Engineer: The target is an archaeal zinc-binding protein: MVRNVNENSQKENEKEILLVSCSGASNTGTLSDCVVRELVNENPKKYKLLCLPALALGRKNAMESLKNASHIIVLDGCAMKCATQILQEKGRSPDVSIELAKDCGIKKNMIPTCEKEDVKKIKELVKRATENW

The starting antibody Fv, numbered sequentially along each heavy (HC) and light (LC) chain, is: VH: QVQLVQSGAEVKKPGSSVKVSCKAFGGNFSLLSISWVRQAPGQGLEWMGRIAVYFDRTNYAQKFQGRVTLIADKSTNTAYMELSSLRSEDTAVYYCAGYNPLPPPRNLPIWGQGTMVTVSS VL: DIQMTQSPSSLSASVGDRVTITCRASQGIGKNLAWYQQKPEKAPKSLIYAASNLASGVPSRFSGSGSGTDFTLTISSLQPEDFATYYCQQTFGERLTFGGGTKVEIK

In silico complex, binder last:
């Protein structure tokens, strides 16, 4: 009987990195969303996007993604760290937590735009944070 | 673990400028957020500003806006604080404090030893 | 800017005493508050970040609590090396601010 591709796919996914963004209404919330989506699009075998509202509601698929992830990276737009708080309420702390307004020196405003140079730099920062994973 | 070593004490005349250095050893300077904090004799701590080195972005306290300039030189792993138009009230110990947002270690500021700047006629 | 009101400005205590220092923010800051210890002629030392997390190497007799606007630093049993000045700092805004400090003196 053919031993299956599923076992190899499970081994290939052992280093799956779960990306979580606050995706709030501010410029920095928007930036968090842009960064995580670009990372997933670049490397969908390595990065998986978490649906944060589904996690907050305790939806089965979101909870399973949280349980199965080898590592979790959270990008919060501001000091309220809403995405981090939701994760912690569901029993998991992030392995990397980046607060974009503070860590990138961005003045927060309510204009939902993604500056391309900031996206590029934050993506590189995430890659540096995960070099030894 | 990163260590921050600051330049030596300075005596300055009113109206001049001072440039204090803060050199990082044993860490990722480019990933640091570096705050500058001063303390006048017998007084509390006063935050002056911050530079996110990786992004080359600054935030200044309102009181110092227009007089302070924060610089990071990645080639020498050195941050600088320049304060212009000095007055006697600027006599203080000036500290740099580094924060790395990435683990490990995370969320723990490391302080330089301080630099005494004396402004007198 | 977010103002930080720290009290008391000074206190006298004996070794073994329980010491409580408070810090109030002019607006809600979540848990974005740090505590520092400073001894005379020395750089400040980080004690607590995110309101309640002890920095590495800080003795367990130190604890922090609070969220929103009201925060507390507690030393459960004061030791001789704990006589120092303590500062809170809000880390919520783009412009950071310190409390005025609390000097803990030997009685």
């Amino acid at each position: 009987m053919v031993r299956n591709v599923n076992e190899n796919s499970q081994k290939e996914n052992e280093k799956e990195i779960l990306l979580v963004s606050c995706s709030g209404a501010s410029n920095t919330g928007t930036l968090s969303d842009c960064v995580v989506r670009e990372l997933v699009n670049e490397n969908p075998k390595k990065y998986k996007l978490l649906c944060l509202p589904a996690l907050a509601l305790g939806r089965k698929n979101a909870m399973e993604s949280l349980k199965n992830a080898s590592h979790i990276i959270v990008l919060d737009g501001c000091a309220m760290k809403c995405a981090t708080q939701i994760l912690q309420e569901k029993g998991r702390s992030p392995d990397v937590s980046i607060e974009l307004a503070k860590d990138c020196g961005i003045k927060k405003n309510m204009i939902p735009t993604c500056e391309k140079e900031d996206v590029k730099k934050i993506k590189e920062l995430v890659k540096r944070a995960t070099e030894n994973w | 673990q990163v260590q921050l070593v600051q330049s030596g004490a300075e005596v300055k005349k009113p109206g001049s400028s001072v440039k204090v250095s803060c050199k990082a050893f044993g860490g990722n300077f480019s990933l640091l957020s570096i705050s500058w904090v001063r303390q006048a004799p017998g007084q509390g701590l006063e935050w002056m500003g911050r530079i996110a080195v990786y992004f080359d972005r600054t935030n200044y306290a309102q009181k110092f806006q227009g007089r302070v300039t924060l610089i990071a030189d990645k080639s020498t792993n050195t941050a600088y604080m320049e304060l212009s138009s000095l007055r006697s009230e600027d006599t203080a110990v000036y500290y740099c404090a580094g924060y790395n947002p990435l683990p490990p270690p995370r969320n723990l500021p490391i302080w330089g030893q301080g630099t005494m700047v004396t402004v007198s006629s | 800017d977010i103002q930080m009101t720290q009290s008391p400005s000074s206190l006298s205590a004996s070794v073994g005493d329980r010491v409580t220092i408070t810090c109030r923010a002019s607006q809600g800051i979540g848990k974005n508050l740090a505590w520092y210890q400073q001894k005379p002629e020395k750089a400040p030392k980080s004690l607590i970040y995110a309101a309640s997390n002890l920095a590495s190497g800080v003795p367990s007799r130190f604890s922090g609590s609070g969220s929103g606007t009201d925060f507390t630093l507690t030393i459960s049993s004061l030791q001789p090396e704990d006589f120092a000045t303590y500062y809170c700092q809000q880390t919520f805004g783009e412009r950071l601010t310190f409390g005025g400090g609390t000097k803990v003196e030997i009685k």

Analyst: All structures and binding outcomes here are computed, not measured.

Engineer: Is predicted binding worse or better with HC F55H?

Analyst: Far worse. In CDR-H2, Phe55 rests against target Asp103, Cys104, Lys121, Ile122 and Leu125. The histidine variant has no reliable pose; a smaller, polar ring probably suits this largely hydrophobic patch poorly.

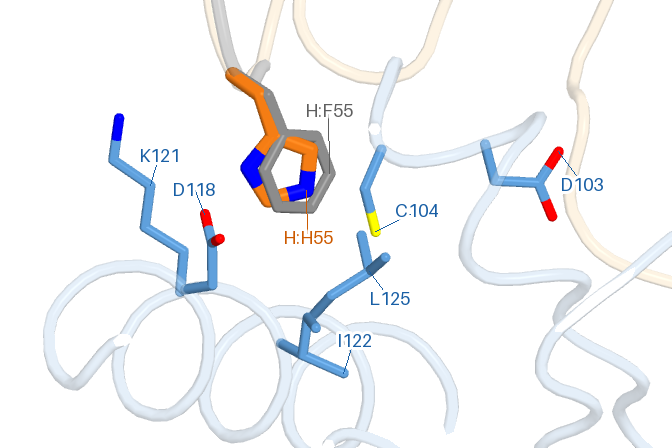
HC F55H overlaid on the parent pose near target Cys104, Ile122 and Leu125, with the old side chain gray, the new orange and target residues blue. Only one of the repeated predictions is pictured each time, with dashes for its possible hydrogen bonds; the description keeps to bonds found in a majority of the models.

Engineer: Would an LC N32W variant beat the parent sequence?

Analyst: Probably not; it is predicted to fall far short. Asn32 in CDR-L1 touches target Ala79 and hydrogen-bonds to its backbone. Tryptophan may be too bulky there, though the variant's placement is too uncertain to tell.

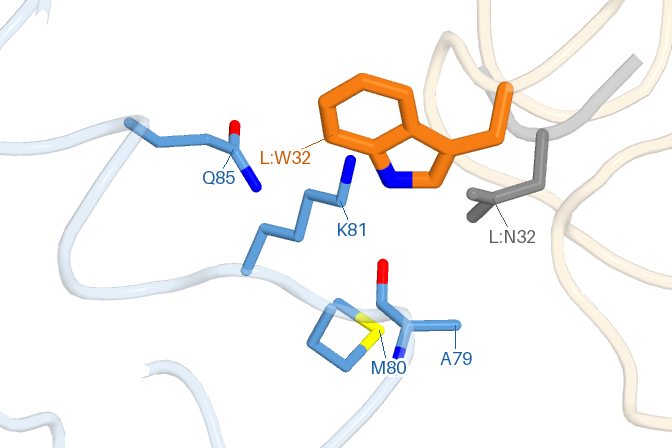
LC N32W near target Ala79, Met80 and Lys81.

Engineer: Assume HC S30Q/L102Y and LC N32I are introduced. Is binding predicted to drop?

Analyst: Yes, sharply. Originally, HC Ser30 grazes target Arg128, HC Leu102 meets target Ile98, Leu125 and Ala129, and LC Asn32 bonds to target Ala79. No dependable pose emerges, and no single mutation can be blamed.

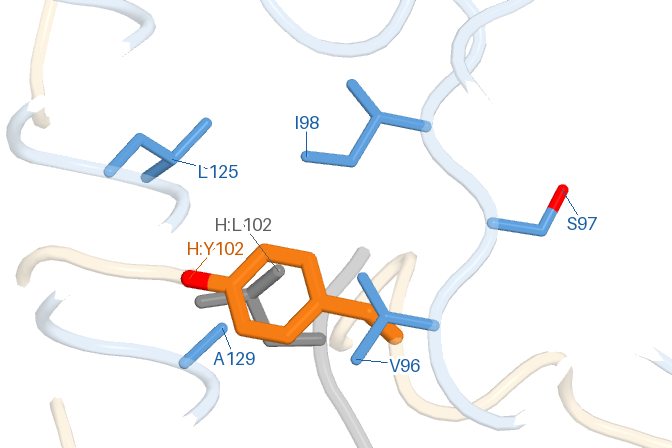
HC L102Y near target Ile98, Leu125 and Ala129.

Engineer: Is LC L96D expected to keep, gain or lose binding?

Analyst: Likely to gain, so it enters the parent sequence. Leu96 in CDR-L3 has no stable contact, whereas aspartate forms a salt bridge with target Lys102. The LC Thr91 backbone also bonds to that lysine, and HC Tyr99 to target Asp103, although HC Arg50 now brings a like charge near the lysine. The benefit may not come from the bridge itself.

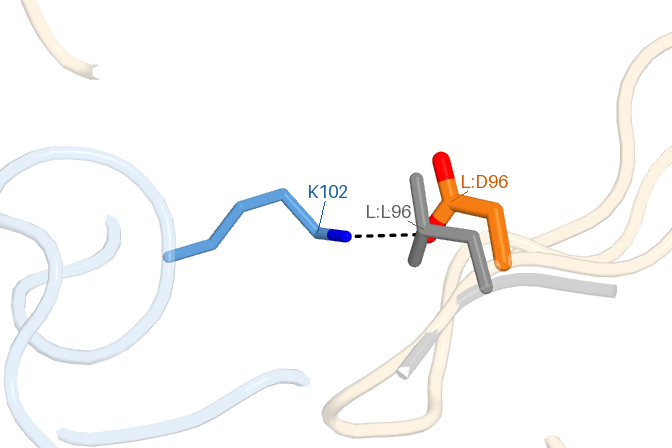
LC L96D beside target Lys102.

Engineer: Is modelled binding worse or better with HC L31F/R57H/R106M?

Analyst: Much worse. Phe31 adds target Leu125 to the existing Arg128 contact. His57 keeps backbone bonding but loses the salt bridge to target Asp118, while Met106 gives up target Ser97 and a bridge to Asp103. Losing both charge pairs plausibly outweighs the added packing.

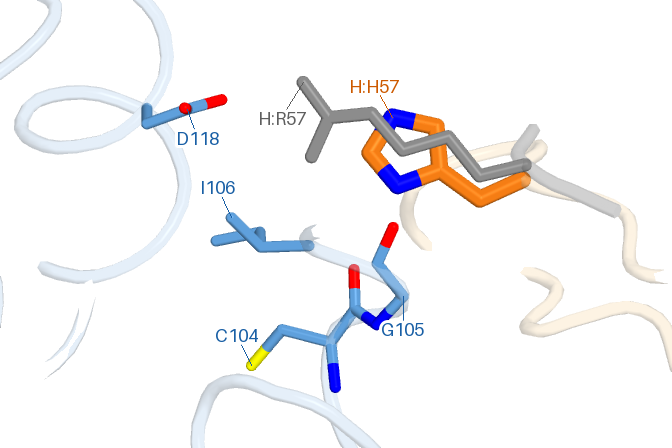
HC R57H near target Cys104, Gly105 and Asp118.

Engineer: Would HC Y54L outdo the parent sequence?

Analyst: Most likely, yes, by the predictions, and it is carried forward. Tyr54 in CDR-H2 lies against target Lys121 and Leu125; leucine retains Lys121 and adds a backbone hydrogen bond to it. HC Leu102 trades target Ile98 for Arg128, and two hydrogen bonds elsewhere disappear. Leucine may simply fit this helix better.

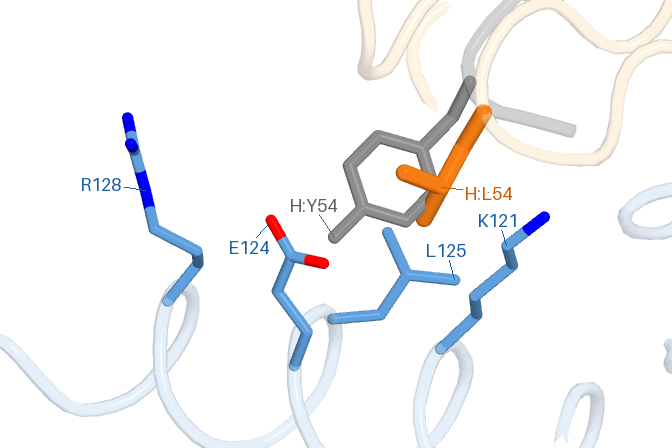
HC Y54L near target Lys121 and Leu125.

Engineer: With HC R57W, is binding predicted to drop?

Analyst: Yes, steeply. Tryptophan leans on target Lys102 and Gly105, but sacrifices arginine's bridge to Asp118 and its bond to the Cys104 backbone. Neighbouring CDR-H2 residues lose packing too. Bulk apparently cannot replace that charge and hydrogen bonding.

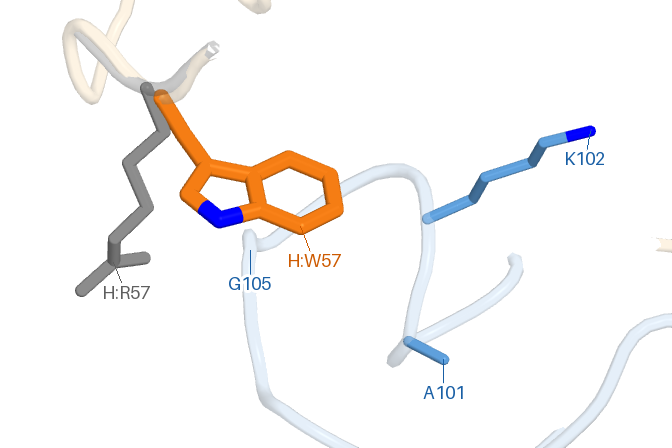
HC R57W near target Lys102 and Gly105, with the old binder overlaid on the new pose.

Engineer: Should LC F92I keep, gain or lose predicted binding?

Analyst: Likely to lose. Phe92 in CDR-L3 covers target Ala79 and Met80; isoleucine reaches only Ala79. Nearby hydrogen bonds to target Lys81 and Lys102 also go, suggesting the ring helps seat the light chain.

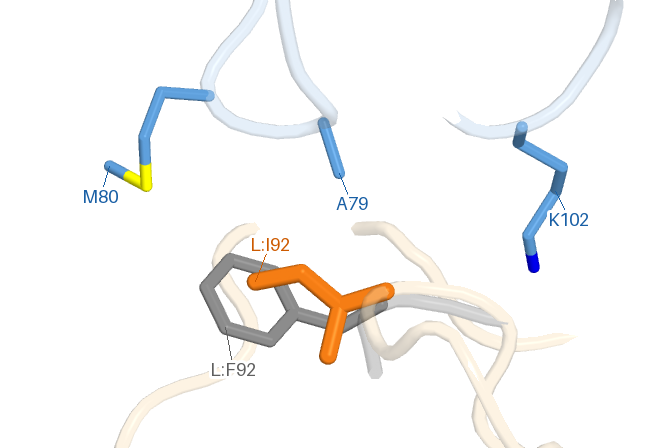
LC F92I near target Ala79 and Met80.

Engineer: Is predicted binding worse or better with HC L31D/P101L and LC G30N?

Analyst: Better, and all three join the parent sequence. HC Leu31 only brushes target Leu125 and Arg128; aspartate packs against the first and forms a salt bridge with the second. HC Leu101 keeps proline's contact with target Asp103 and adds Leu125. LC Asn30 bonds to the target Met80 backbone, where glycine made no lasting contact. Any of them could contribute.

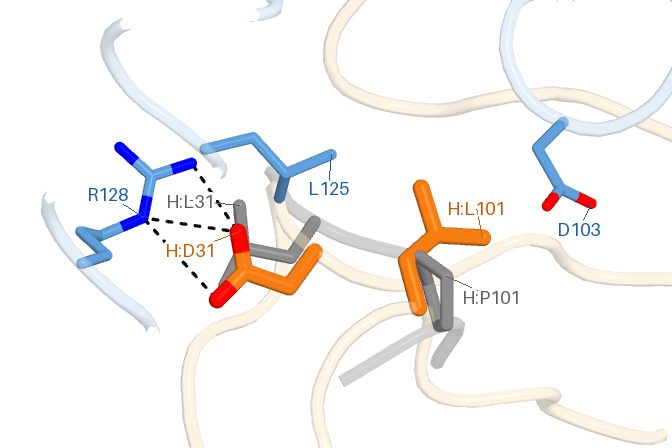
HC L31D/P101L near target Asp103, Leu125 and Arg128.

Engineer: Would HC S30L/F55P with LC N32Y beat the parent sequence?

Analyst: Probably not; predicted binding is far weaker. HC Leu30 newly reaches target Arg128, but HC Pro55 keeps only target Cys104, abandoning Lys121 and Ile122. LC Tyr32 retains the target Ala79 bond but loses the one to Lys81. Removing the phenylalanine is a plausible cause, though this step doesn't isolate it.

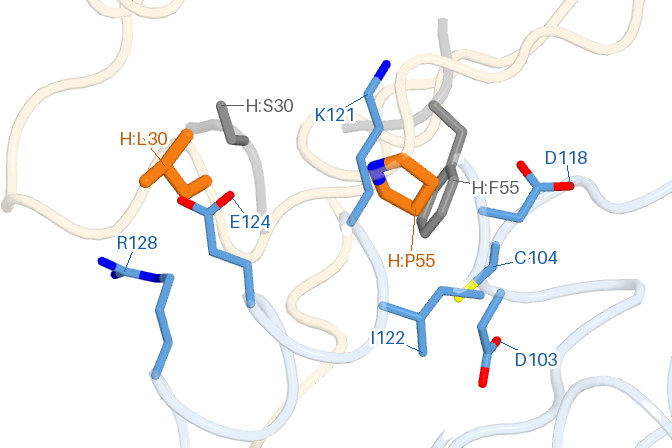
HC S30L/F55P near target Cys104, Lys121, Ile122 and Arg128.

Engineer: Assume LC D96V is introduced. Is binding predicted to drop?

Analyst: No, it stays about level, and the parent sequence keeps aspartate. Valine loses the bridge to target Lys102, and two CDR-L3 backbone bonds to that lysine vanish, but so does its close approach to HC Arg50. These may offset each other; the bridge seems dispensable.

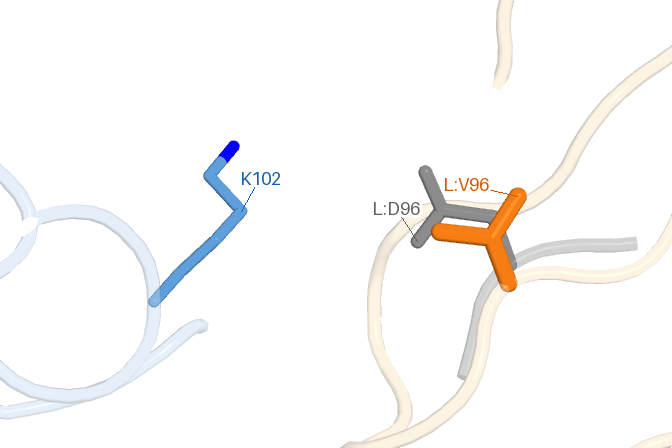
LC D96V beside target Lys102.

Engineer: Is HC A52K/L102Q with LC N30R expected to keep, gain or lose binding?

Analyst: Likely to lose heavily. HC Lys52 exchanges alanine's packing on target Cys104 for Asp103 and a bond to the Lys102 backbone. HC Gln102 bonds to the target Ala129 backbone but leaves Leu125. LC Arg30 touches target Met80 without the former hydrogen bond. The new polar groups may compensate poorly for lost hydrophobic contact.

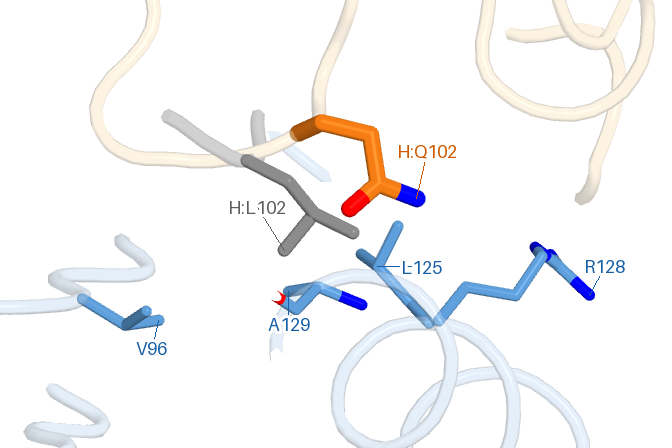
HC L102Q near target Leu125, Arg128 and Ala129.

Engineer: Is computed binding worse or better with HC S30Q/A52F/P103K?

Analyst: Worse. Gln30 gains only a glancing contact with target Arg128. Phe52 spreads from target Cys104 across Lys102 to Gly105, while Lys103 loses proline's contact with target Val96. HC Asp31 and Leu101 both leave target Leu125, so the lost packing may matter more than the gained.

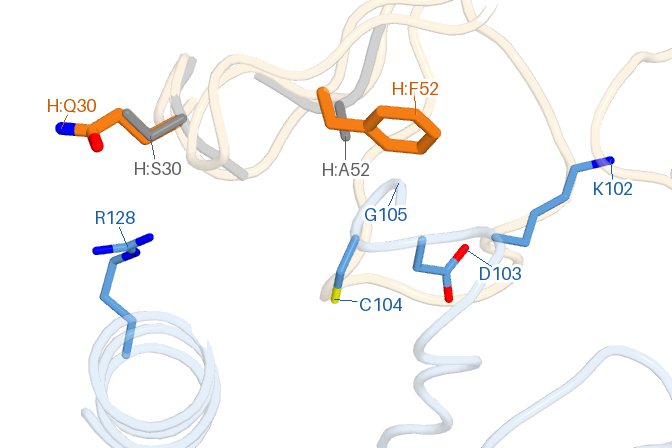
HC S30Q/A52F near target Lys102 through Gly105 and Arg128.

Engineer: Would HC L54V beat the parent sequence?

Analyst: Probably not; it is predicted to fall short. Leucine now touches target Lys121 and Leu125, valine only Lys121, and HC Asp31 loses that target leucine too. Valine appears too short to span the site.

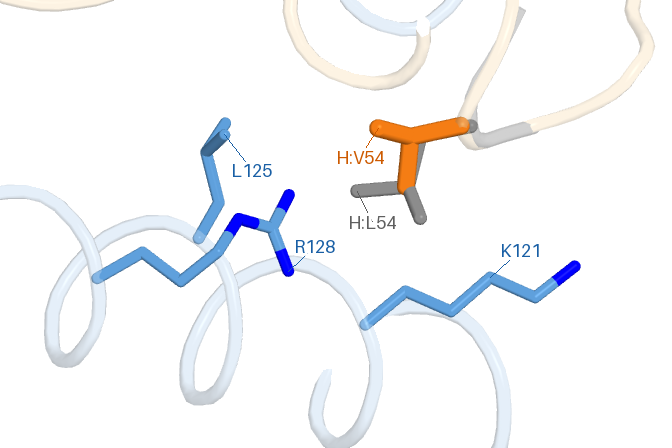
HC L54V near target Lys121 and Leu125.

Engineer: With HC L102V, is binding predicted to drop?

Analyst: No, it holds about steady, so leucine stays. This CDR-H3 valine keeps target Leu125 and Ala129, and HC Asp31 takes over packing against target Arg128, though LC Asn30 loses its hydrogen bond. A smaller hydrophobic side chain seems sufficient.

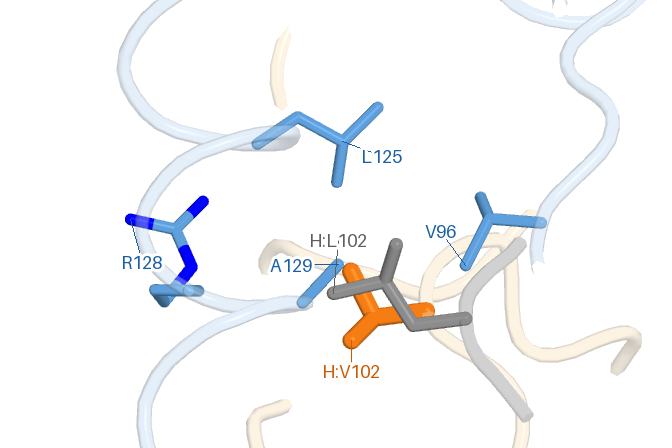
HC L102V near target Leu125, Arg128 and Ala129.

Engineer: Is LC N30R alone expected to keep, gain or lose binding?

Analyst: Likely to keep it, leaving the parent sequence unchanged. Arginine swaps the bond to the target Met80 backbone for packing on Met80 and a bond to target Gln85. That points to the HC mutations as the trouble in the earlier combination.

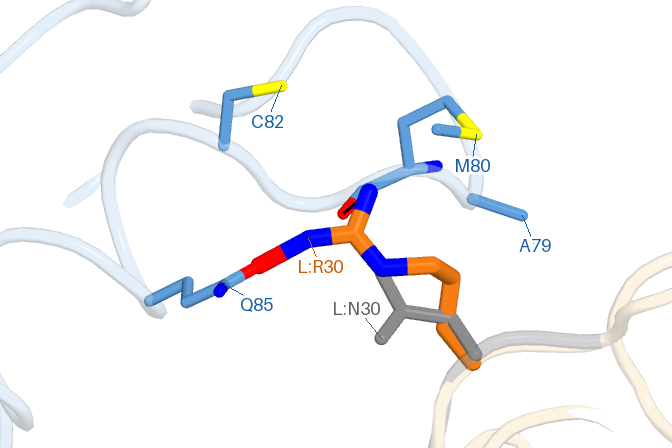
LC N30R near target Met80 and Gln85.

Engineer: Is predicted binding worse or better with HC Y99L?

Analyst: Neither, so tyrosine remains. Tyr99 in CDR-H3 only skims target Asp103 and leucine makes no persistent contact, so there is probably little to lose.

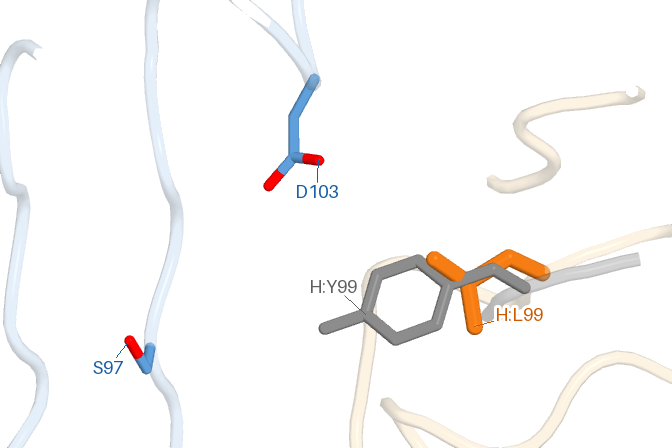
HC Y99L near target Ser97 and Asp103.

Engineer: Which design is best overall?

Analyst: The one carrying HC L31D/Y54L/P101L and LC G30N/L96D, predicted to bind far better than the start, with a confidently modelled interface: VH: QVQLVQSGAEVKKPGSSVKVSCKAFGGNFSDLSISWVRQAPGQGLEWMGRIAVLFDRTNYAQKFQGRVTLIADKSTNTAYMELSSLRSEDTAVYYCAGYNLLPPPRNLPIWGQGTMVTVSS VL: DIQMTQSPSSLSASVGDRVTITCRASQGINKNLAWYQQKPEKAPKSLIYAASNLASGVPSRFSGSGSGTDFTLTISSLQPEDFATYYCQQTFGERDTFGGGTKVEIK

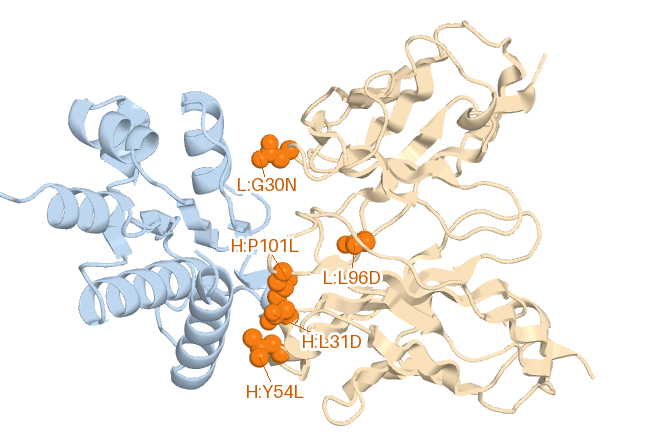
The final complex, with target pale blue, binder pale orange and mutated side chains as orange spheres.

Engineer: What does this target want from a binder?

Analyst: The predictions favor hydrophobic coverage of target Cys104, Lys121, Ile122, Leu125 and Ala129: phenylalanine at HC 55, leucine at HC 54, and leucine or valine at HC 102. They also favor HC Arg57 paired with target Asp118, and LC Phe92 over target Ala79 and Met80, beside a small hydrogen-bonding LC Asn32.

HC Asp31 facing target Arg128, HC Leu101 and LC Asn30 are favored as a group. LC 30, LC 96 and HC 99 tolerate some substitution. Avoid histidine at HC 55, shortening HC 54 to valine, removing the ring at LC 92, and tryptophan at HC 57 or LC 32.